Side-chain changes in a minibinder against a SIMPL domain protein

The target was a SIMPL domain-containing protein from Spirochaetales.

Target sequence, possibly a single domain of the protein: MKKTKNYLLAVFLITLCTTTAFAQNHPQKHMPRQQPQEPRTISVSGSGSVKLPADTAKLTFSVVTKEATALASVQNNAKKMNKVYDALKKIGISEDNISTSNYSLYQETFWKDGKDIPGQYVTSNNIIVVLDDVEKSGLVIDTAIEAGVNQMNGISFFVKDSKEALDQARKLAFQQAKEKAELYATEAGCKVGKVMSIMENSGSYPVVREMADAKMMTTSNSTMISAGQDSITATVSVVFELR

Starting sequence of the 77-residue minibinder: MEEILKRFREKGVRVELIMAAFLGKILMLFFNVYDENGDQVLFRYKYYPIDDEDDPEEIERLVLKGFEKVLEKVESS

Predicted structure:
Amino acid sequence: MKKTKNYLLAVFLITLCTTTAFAQNHPQKHMPRQQPQEPRTISVSGSGSVKLPADTAKLTFSVVTKEATALASVQNNAKKMNKVYDALKKIGISEDNISTSNYSLYQETFWKDGKDIPGQYVTSNNIIVVLDDVEKSGLVIDTAIEAGVNQMNGISFFVKDSKEALDQARKLAFQQAKEKAELYATEAGCKVGKVMSIMENSGSYPVVREMADAKMMTTSNSTMISAGQDSITATVSVVFELR
Amino acid sequence: MEEILKRFREKGVRVELIMAAFLGKILMLFFNVYDENGDQVLFRYKYYPIDDEDDPEEIERLVLKGFEKVLEKVESS
């Protein structure tokens, strides 16, 4: 009795598996074809850097004027802007390396005793200077200030012609990714196979070096921006097949 | 530094180091000076050779020198 039921259960299980295969064989539209198993892979990131001294500077100045009337403020600003522009040209800065941006005019207001009290009209205009010779930065800044600049909005340093250094950084980034993949593959008992994908995540960018913090800032809470750019960096993500 | 800042206040002004930047072995410093009304009365920059841009004591010494030179300008006006 027990053996007969065990045969019927075994035949039922074999018949069920066979019947399921044959039944699904009739309406093959309900059985997707078995897909090839995707290759085993490893995803890694690598970065590479090449150090170059910065050879180019971008200086952003402002001329800010305040006057009792909007017309006087705008006119005084235009006069000072022209003086700065002419002074920079006189020291040999090409017109192609001087531009203006962020023109604004507004009237100051002061909140006092529940009301706005009108103030002076403020005109602001930016001058952007790109220097192919960073050593001239001091002369340019002195010249601009003497001619009427009264704000410094930014300074950045970078490498103008960085293609070869960037290509070297890319090679180093890929080499690092490959070394990581090889390390992981060895620990897993595998080998690194084909490259499945490459994604580049970054290119050449200026590196802003932060100033040393609290000791430098003891007398003010001003934002500090430091650095000549001296690194060209590339970052890559690579997917390798594991064998 | 407190003694230098006191001398600015005695002149009725407030000084601010608004930016510092390195260009190779050169430290560049930018200063605003404001009057009692908060209006900017001076904008000055100073720049100094620096032997070790990672030495906080050298940086602090040059920053202090920058404040002193701006103070001299304020006091001579």
């Amino acid at each position: 009795m027990k053996k007969t039921k065990n045969y019927l259960l075994a035949v039922f299980l074999i018949t069920l598996c066979t019947t399921t295969a044959f039944a699904q064989n009739h309406p093959q539209k309900h059985m997707p074809r078995q897909q090839p198993q995707e290759p085993r892979t490893i995803s890694v990131s690598g970065s590479g850097s090449v150090k170059l001294p910065a050879d180019t500077a971008k200086l952003t100045f402002s001329v800010v004027t305040k006057e009792a009337t909007a017309l006087a403020s705008v006119q005084n600003n235009a006069k000072k802007m022209n003086k700065v522009y002419d002074a920079l040209k006189k020291i040999g800065i090409s017109e192609d390396n001087i531009s203006t941006s962020n023109y604004s005019l507004y009237q100051e207001t002061f909140w006092k005793d529940g009301k706005d009290i009108p103030g002076q009209y403020v005109t602001s205009n930016n001058i952007i200077v790109v220097l192919d010779d960073v050593e001239k930065s001091g002369l340019v800044i002195d010249t601009a200030i003497e001619a009427g600049v009264n704000q410094m909005n930014g300074i950045s340093f970078f490498v103008k012609d960085s293609k070869e250094a960037l290509d070297q950084a890319r090679k180093l980034a890929f080499q690092q990714a490959k070394e990581k993949a090889e390390l992981y593959a060895t620990e897993a008992g595998c080998k690194v196979g084909k490259v499945m994908s490459i994604m580049e995540n970054s290119g050449s960018y200026p590196v802003v070096r932060e100033m040393a913090d609290a000791k430098m800032m003891t007398t003010s809470n001003s934002t500090m921006i430091s650095a000549g750019q001296d690194s060209i960096t590339a970052t890559v993500s690579v997917v390798f097949e594991l064998r | 530094m407190e003694e230098i800042l006191k001398r600015f206040r005695e002149k009725g002004v407030r000084v601010e180091l608004i930016m510092a930047a390195f260009l190779g072995k050169i430290l560049m410093l930018f200063f605003n000076v404001y009057d009692e009304n908060g209006d900017q009365v001076l904008f000055r920059y100073k720049y100094y050779p620096i032997d070790d841009e990672d030495d906080p004591e050298e940086i602090e010494r040059l920053v202090l020198k920058g404040f002193e030179k701006v103070l001299e300008k304020v006091e001579s006006s």

All structures and binding changes described here were predicted by computation, not measured.

The first mutant, F43T in the binder's third strand, was a poorer predicted binder than the starting design. Threonine is smaller and more polar than phenylalanine, but neither design could be placed reliably on the target, so the difference could not be traced to any contact. F43 was retained.

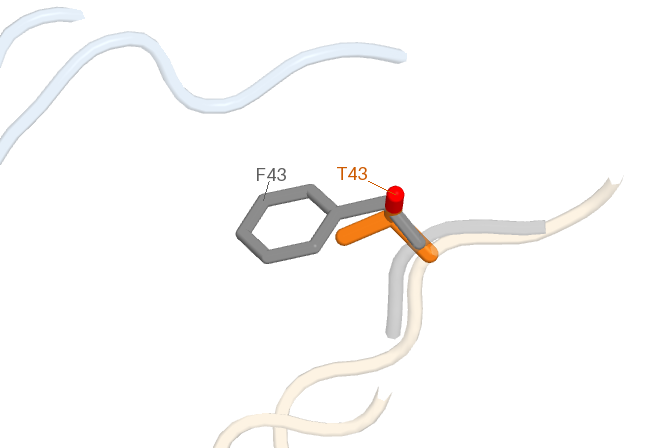
F43T, with the old binder laid onto the new pose, the old side chain gray and the new one orange; target residues, blue in close-ups, are too distant to be drawn here. Throughout, dashed lines are the polar contacts of just the one model drawn; the text follows the consensus of the predictions, so the two can differ.

I18E, in the first strand, was predicted to bind far more tightly than the starting design. The binder now had a defined position, with E18 resting against target Q151 and its backbone hydrogen-bonded to that of target M224. Isoleucine has the same backbone groups, so any advantage of glutamate probably lay in offering a polar side chain to a polar neighbor. This mutant became the best design so far.

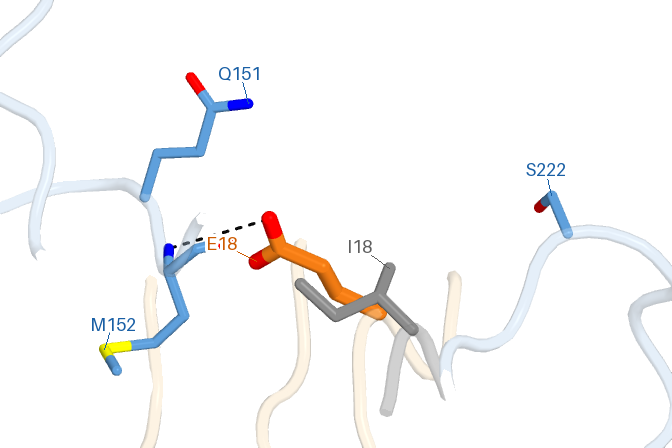
I18E, shown with target Q151, M152 and S222.

Adding I59T, in the second helix, was predicted to destabilize the complex greatly. I59 had made no lasting contact with the target, and threonine only grazed target M211 and M224. Elsewhere, binder Q40 lost its hydrogen bond to target N150. The local contacts did not explain so large a penalty, and the change was dropped.

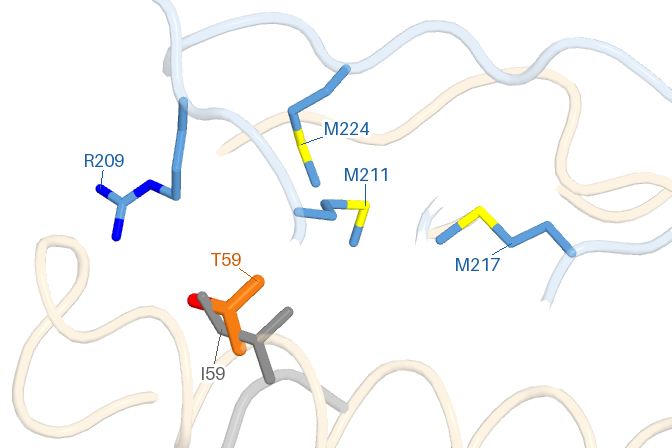
I59T, shown with target R209, M211, M217 and M224.

In the second strand, M28T was predicted to diminish binding sharply. Methionine had lain against the ring of target F157, whereas the shorter threonine merely brushed target I141. The first strand also rearranged its contacts: binder L17 moved from target T223 to S222, binder M19 met target I225, and binder E18 lost its backbone bond to target M224. The reach of M28, which was kept, may have helped hold the binder in alignment.

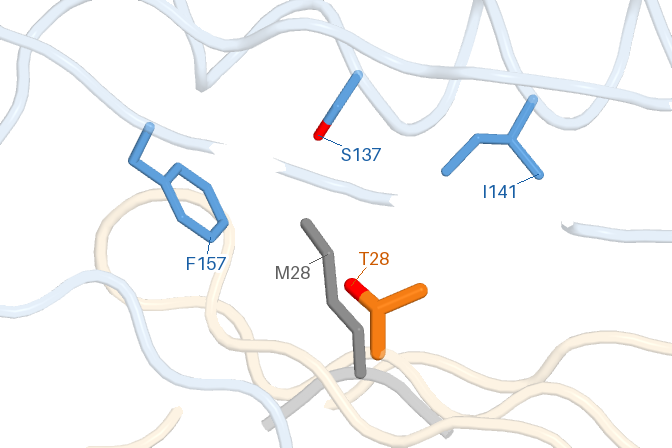
M28T, shown with target S137, I141 and F157.

The third-strand change Y45A was predicted to stabilize the complex. Tyrosine had packed against I141, D142 and I145 on a target helix, which alanine scarcely reached. However, binder Y47 now lay against target G138 and hydrogen-bonded to target D142, while binder A20 gained contact with target M211. Removing one bulky ring may have let the neighboring one settle onto the helix. I18E+Y45A became the best design so far.

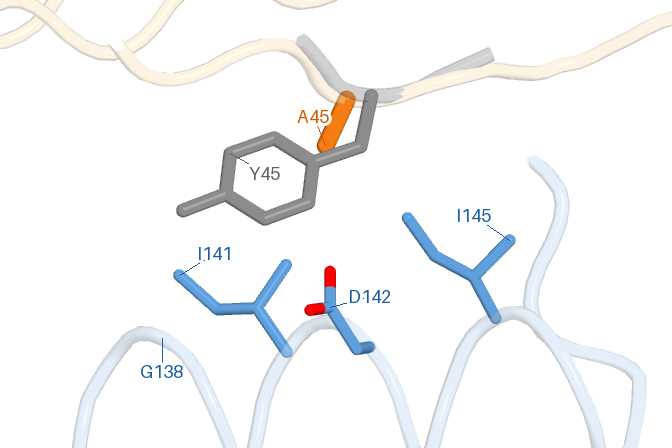
Y45A, shown with target G138, I141, D142 and I145.

Against that design, M19G was predicted to bind more weakly. From the first strand, methionine had touched target M152, G154, I155 and M224; glycine held on to none of them. The backbone bonds from binder L17 and E18 to target T223 and M224 also disappeared. Glycine probably both emptied a nonpolar patch and loosened the strand, and M19 stayed.

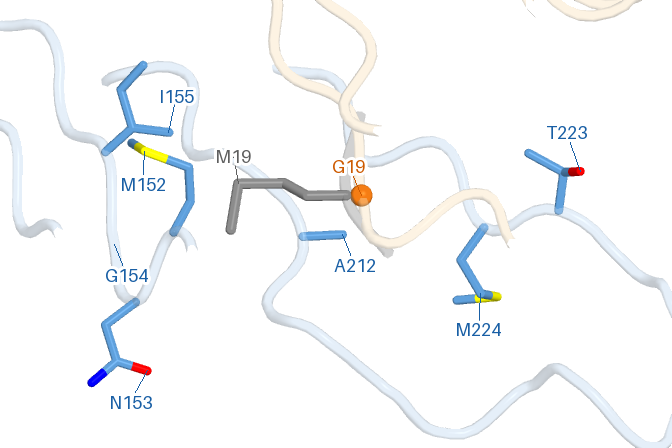
M19G, with target residues including M152, G154, I155 and M224.

A20E, at the next position, was a far poorer predicted binder. Alanine had placed its methyl group against target M211 while its backbone paired with target M224 and S226. With glutamate, no reliable binding arrangement emerged. A long, charged side chain was presumably hard to accommodate where the strands met, and the change was rejected.

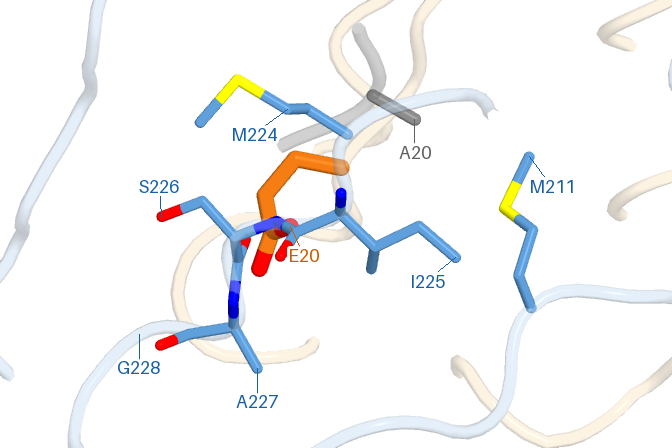
A20E laid onto the earlier design's pose, with target M211 and M224 through G228.

E53D, in a binder loop, left predicted binding about the same. Glutamate had formed a salt bridge with target R209 but also sat near the like charge of target D230. The shorter aspartate still touched R209 and had neither charge interaction, so the loss and the relief may have offset each other. Packing against target M211 and A212 was also reduced, without evident cost. E53 was kept.

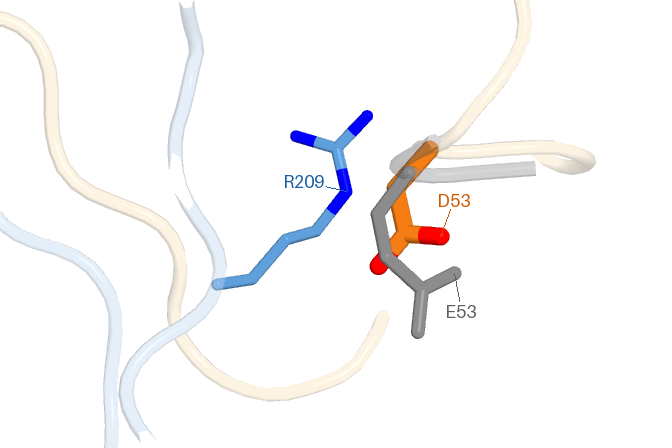
E53D, shown with target R209.

Reversing the charge with E53K also made little difference to predicted binding. Lysine formed a salt bridge with target D230 in place of the one with target R209, which now hydrogen-bonded to its backbone. Binder A20 and P56 lost touch with target M211 and A212. With opposite target charges nearby, either sign could apparently find a partner, and the best design so far stood.

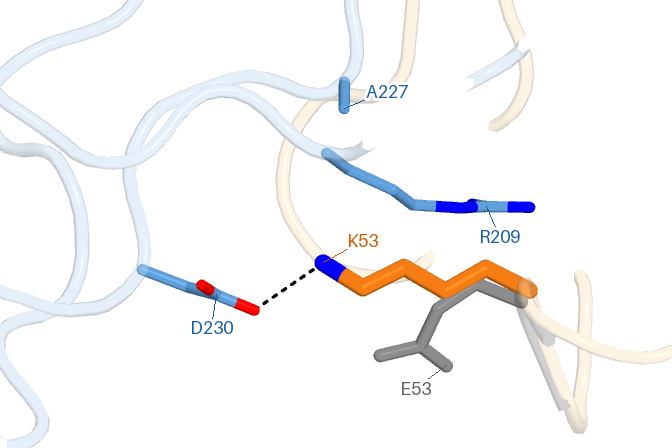
E53K, shown with target R209, A227 and D230.

Back in the first strand, A20S was predicted to destabilize the complex severely. Alanine's packing on target M211 and its backbone pairing gave way to an uncertain placement of the whole binder. Serine adds only a hydroxyl group, which suggested that even a little extra bulk or polarity was unwelcome here, without any charge. Alanine remained.

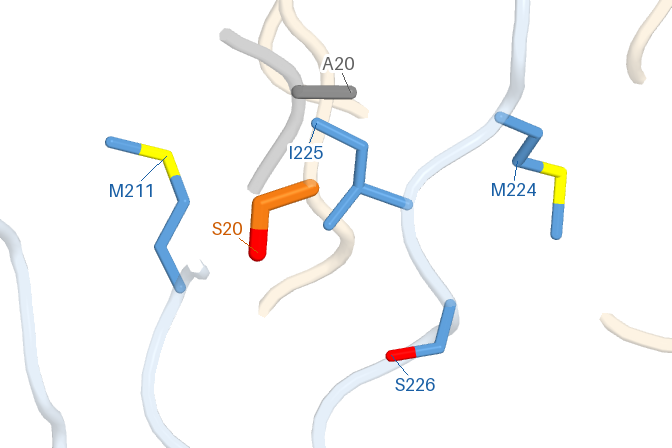
A20S, shown with target M211, M224, I225 and S226.

A20D was predicted to bind far more weakly and was likewise discarded. Once again, the binder had no dependable position on the target. Aspartate is costly to bury and ill suited to strands, but the simplest reading of the glutamate, serine and aspartate mutants together was that the space beside target M211 favored a small, nonpolar group.

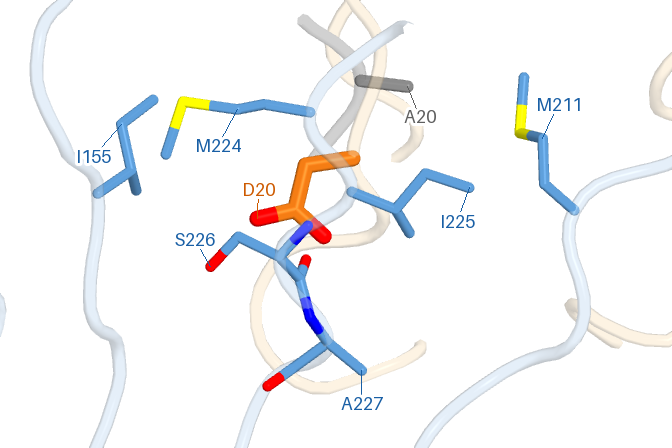
A20D laid onto the earlier design's pose, with target I155, M211 and M224 through A227.

F30M, in the second strand, was predicted to diminish binding. The ring had contacted target I141, M152 and I155; methionine kept M152 and reached target I145 instead of the others. Binder L23 and Y47 gained contacts with the target helix, but binder E18 and A20 lost backbone bonds to target M224 and S226, respectively. A rigid ring seemed to fill this hydrophobic surface better than a flexible chain, and F30 was retained.

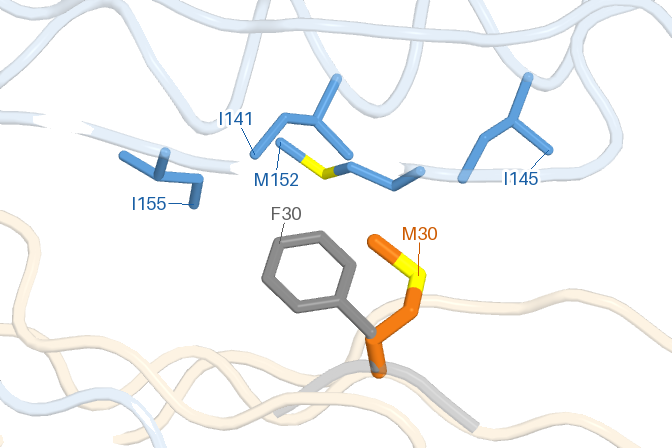
F30M, shown with target I141, I145, M152 and I155.

The loop mutant E53P was predicted to bind about as tightly as the best design so far, and was not adopted. Proline stayed against target R209 but could form no salt bridge. Taken with aspartate and lysine, it implied that charge at this position contributed little overall.

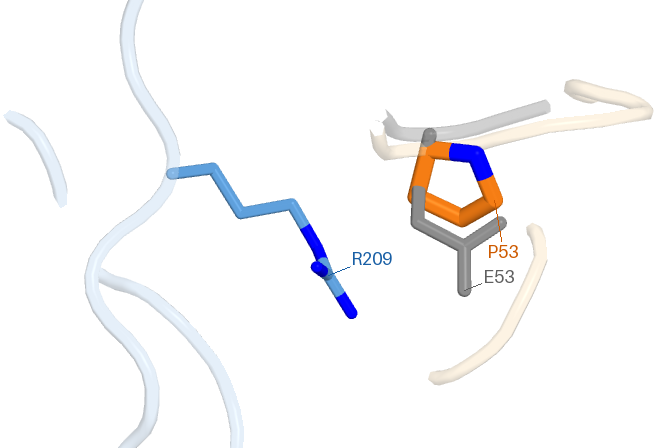
E53P, shown with target R209.

F22L, in the first strand, was roughly neutral for predicted binding. Leucine packed on target A227 where phenylalanine had leaned on target R209, and the backbone bonds to target S226 and G228 survived. Binder E18, M19 and A20 lost their contacts with target M224, so such losses did not always bring a penalty. The backbone at position 22 perhaps mattered more than the ring. F22 stayed in place.

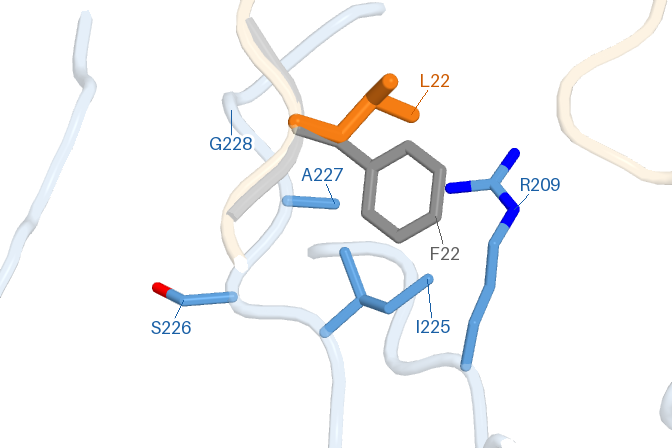
F22L, shown with target R209 and I225 through G228.

Earlier in the same strand, E16R was a poorer predicted binder. Arginine preserved the contact with target S220 and added a hydrogen bond to target S222. Farther along, however, binder M19 and A21 lost packing against target G154 and I155, and binder F22 lost its backbone bond to target S226. These losses appeared to outweigh the new bond, and E16 was kept.

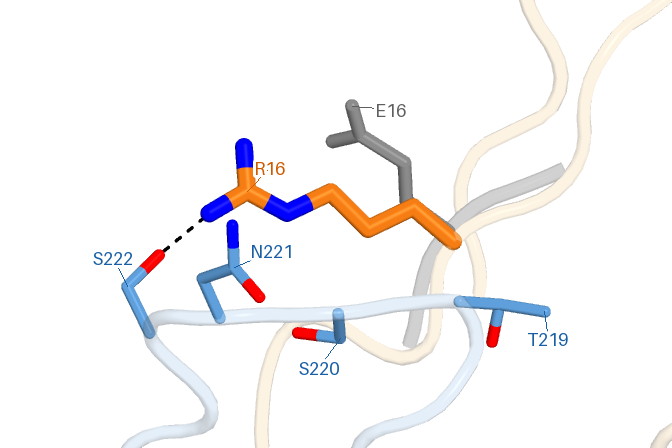
E16R, shown with target T219, S220, N221 and S222.

P56K, in the second helix, was predicted to destabilize the complex. Proline had sat against target A212, which lysine hardly contacted. The compact ring probably suited this small nonpolar neighbor better than a mobile, charged chain did. The change was set aside.

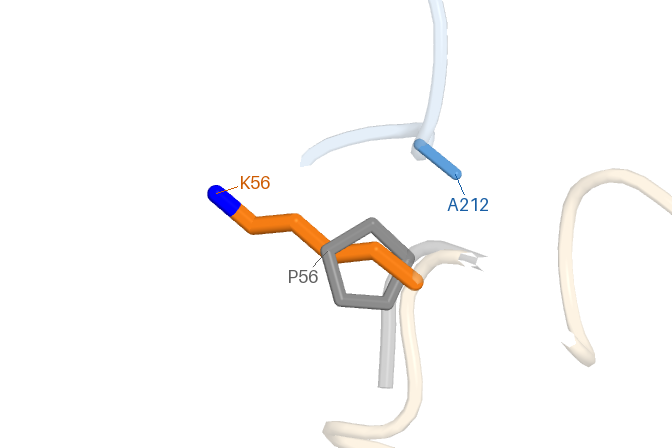
P56K, shown with target A212.

The first-strand mutant L23I was predicted to bind much more weakly. Both isomers packed against target V134 and F157, so the differences lay elsewhere: binder E18 and M19 lost contacts with target M224, and binder A20 exchanged target M211 for I225. Isoleucine branches closer to the backbone and may have shifted the strand, though the contacts did not fully explain the size of the effect. L23 was retained.

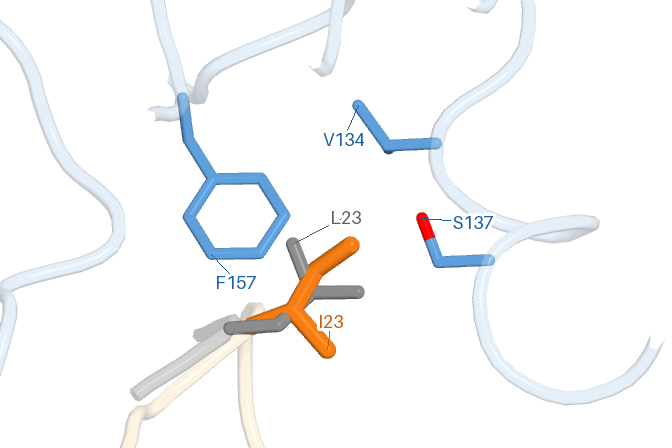
L23I, shown with target V134, S137 and F157.

I59T, now made with Y45A present, left predicted binding essentially unchanged. In this background isoleucine had packed on target M211, and threonine met target M216 instead. Binder A20 lost its contact with M211, and binder E53 its salt bridge to target R209. The change was not kept, but the contrast with its earlier large penalty suggested that its cost depended on how the rest of the binder was seated.

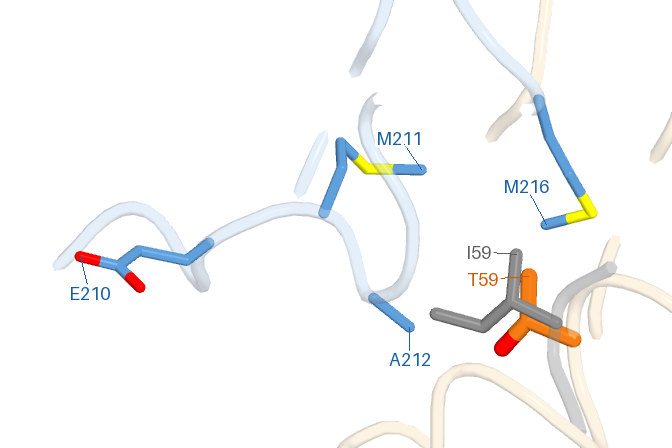
I59T, shown with target E210, M211, A212 and M216.

The best design overall was I18E+Y45A, which had a confidently modelled interface and was predicted to bind far more tightly than the starting design.

Final sequence: MEEILKRFREKGVRVELEMAAFLGKILMLFFNVYDENGDQVLFRAKYYPIDDEDDPEEIERLVLKGFEKVLEKVESS

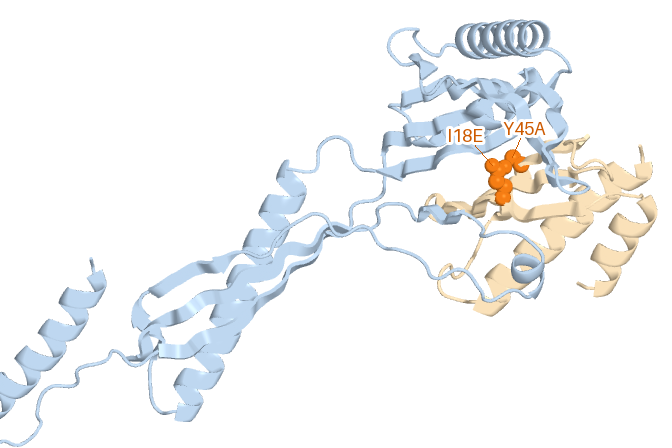
The final complex, with the target pale blue, the binder pale orange and the side chains changed by I18E+Y45A as orange spheres.

Overall, the predictions favored a binder whose first strand paired, through the backbones of residues 18, 20 and 22, with target M224, S226 and G228. They preferred alanine at binder position 20 and glutamate at 18, which in the final complex hydrogen-bonded to the backbone of target M152. Hydrophobic binder side chains covered the adjoining surface: M19 and F30 on target M152 and I155, L23 and M28 on target F157, and F43 on target I145 and V149 through M152. Alanine was favored over tyrosine at binder position 45, with Y47 meeting the target helix, and proline over lysine at 56.

Binder position 53 was permissive, 22 accepted leucine, and 59 tolerated threonine only alongside Y45A. The changes to avoid, by these predictions, were larger or polar groups at 20, the trimming of hydrophobic side chains at 19, 28, 30 or 43, branching near the backbone at 23, and arginine at 16.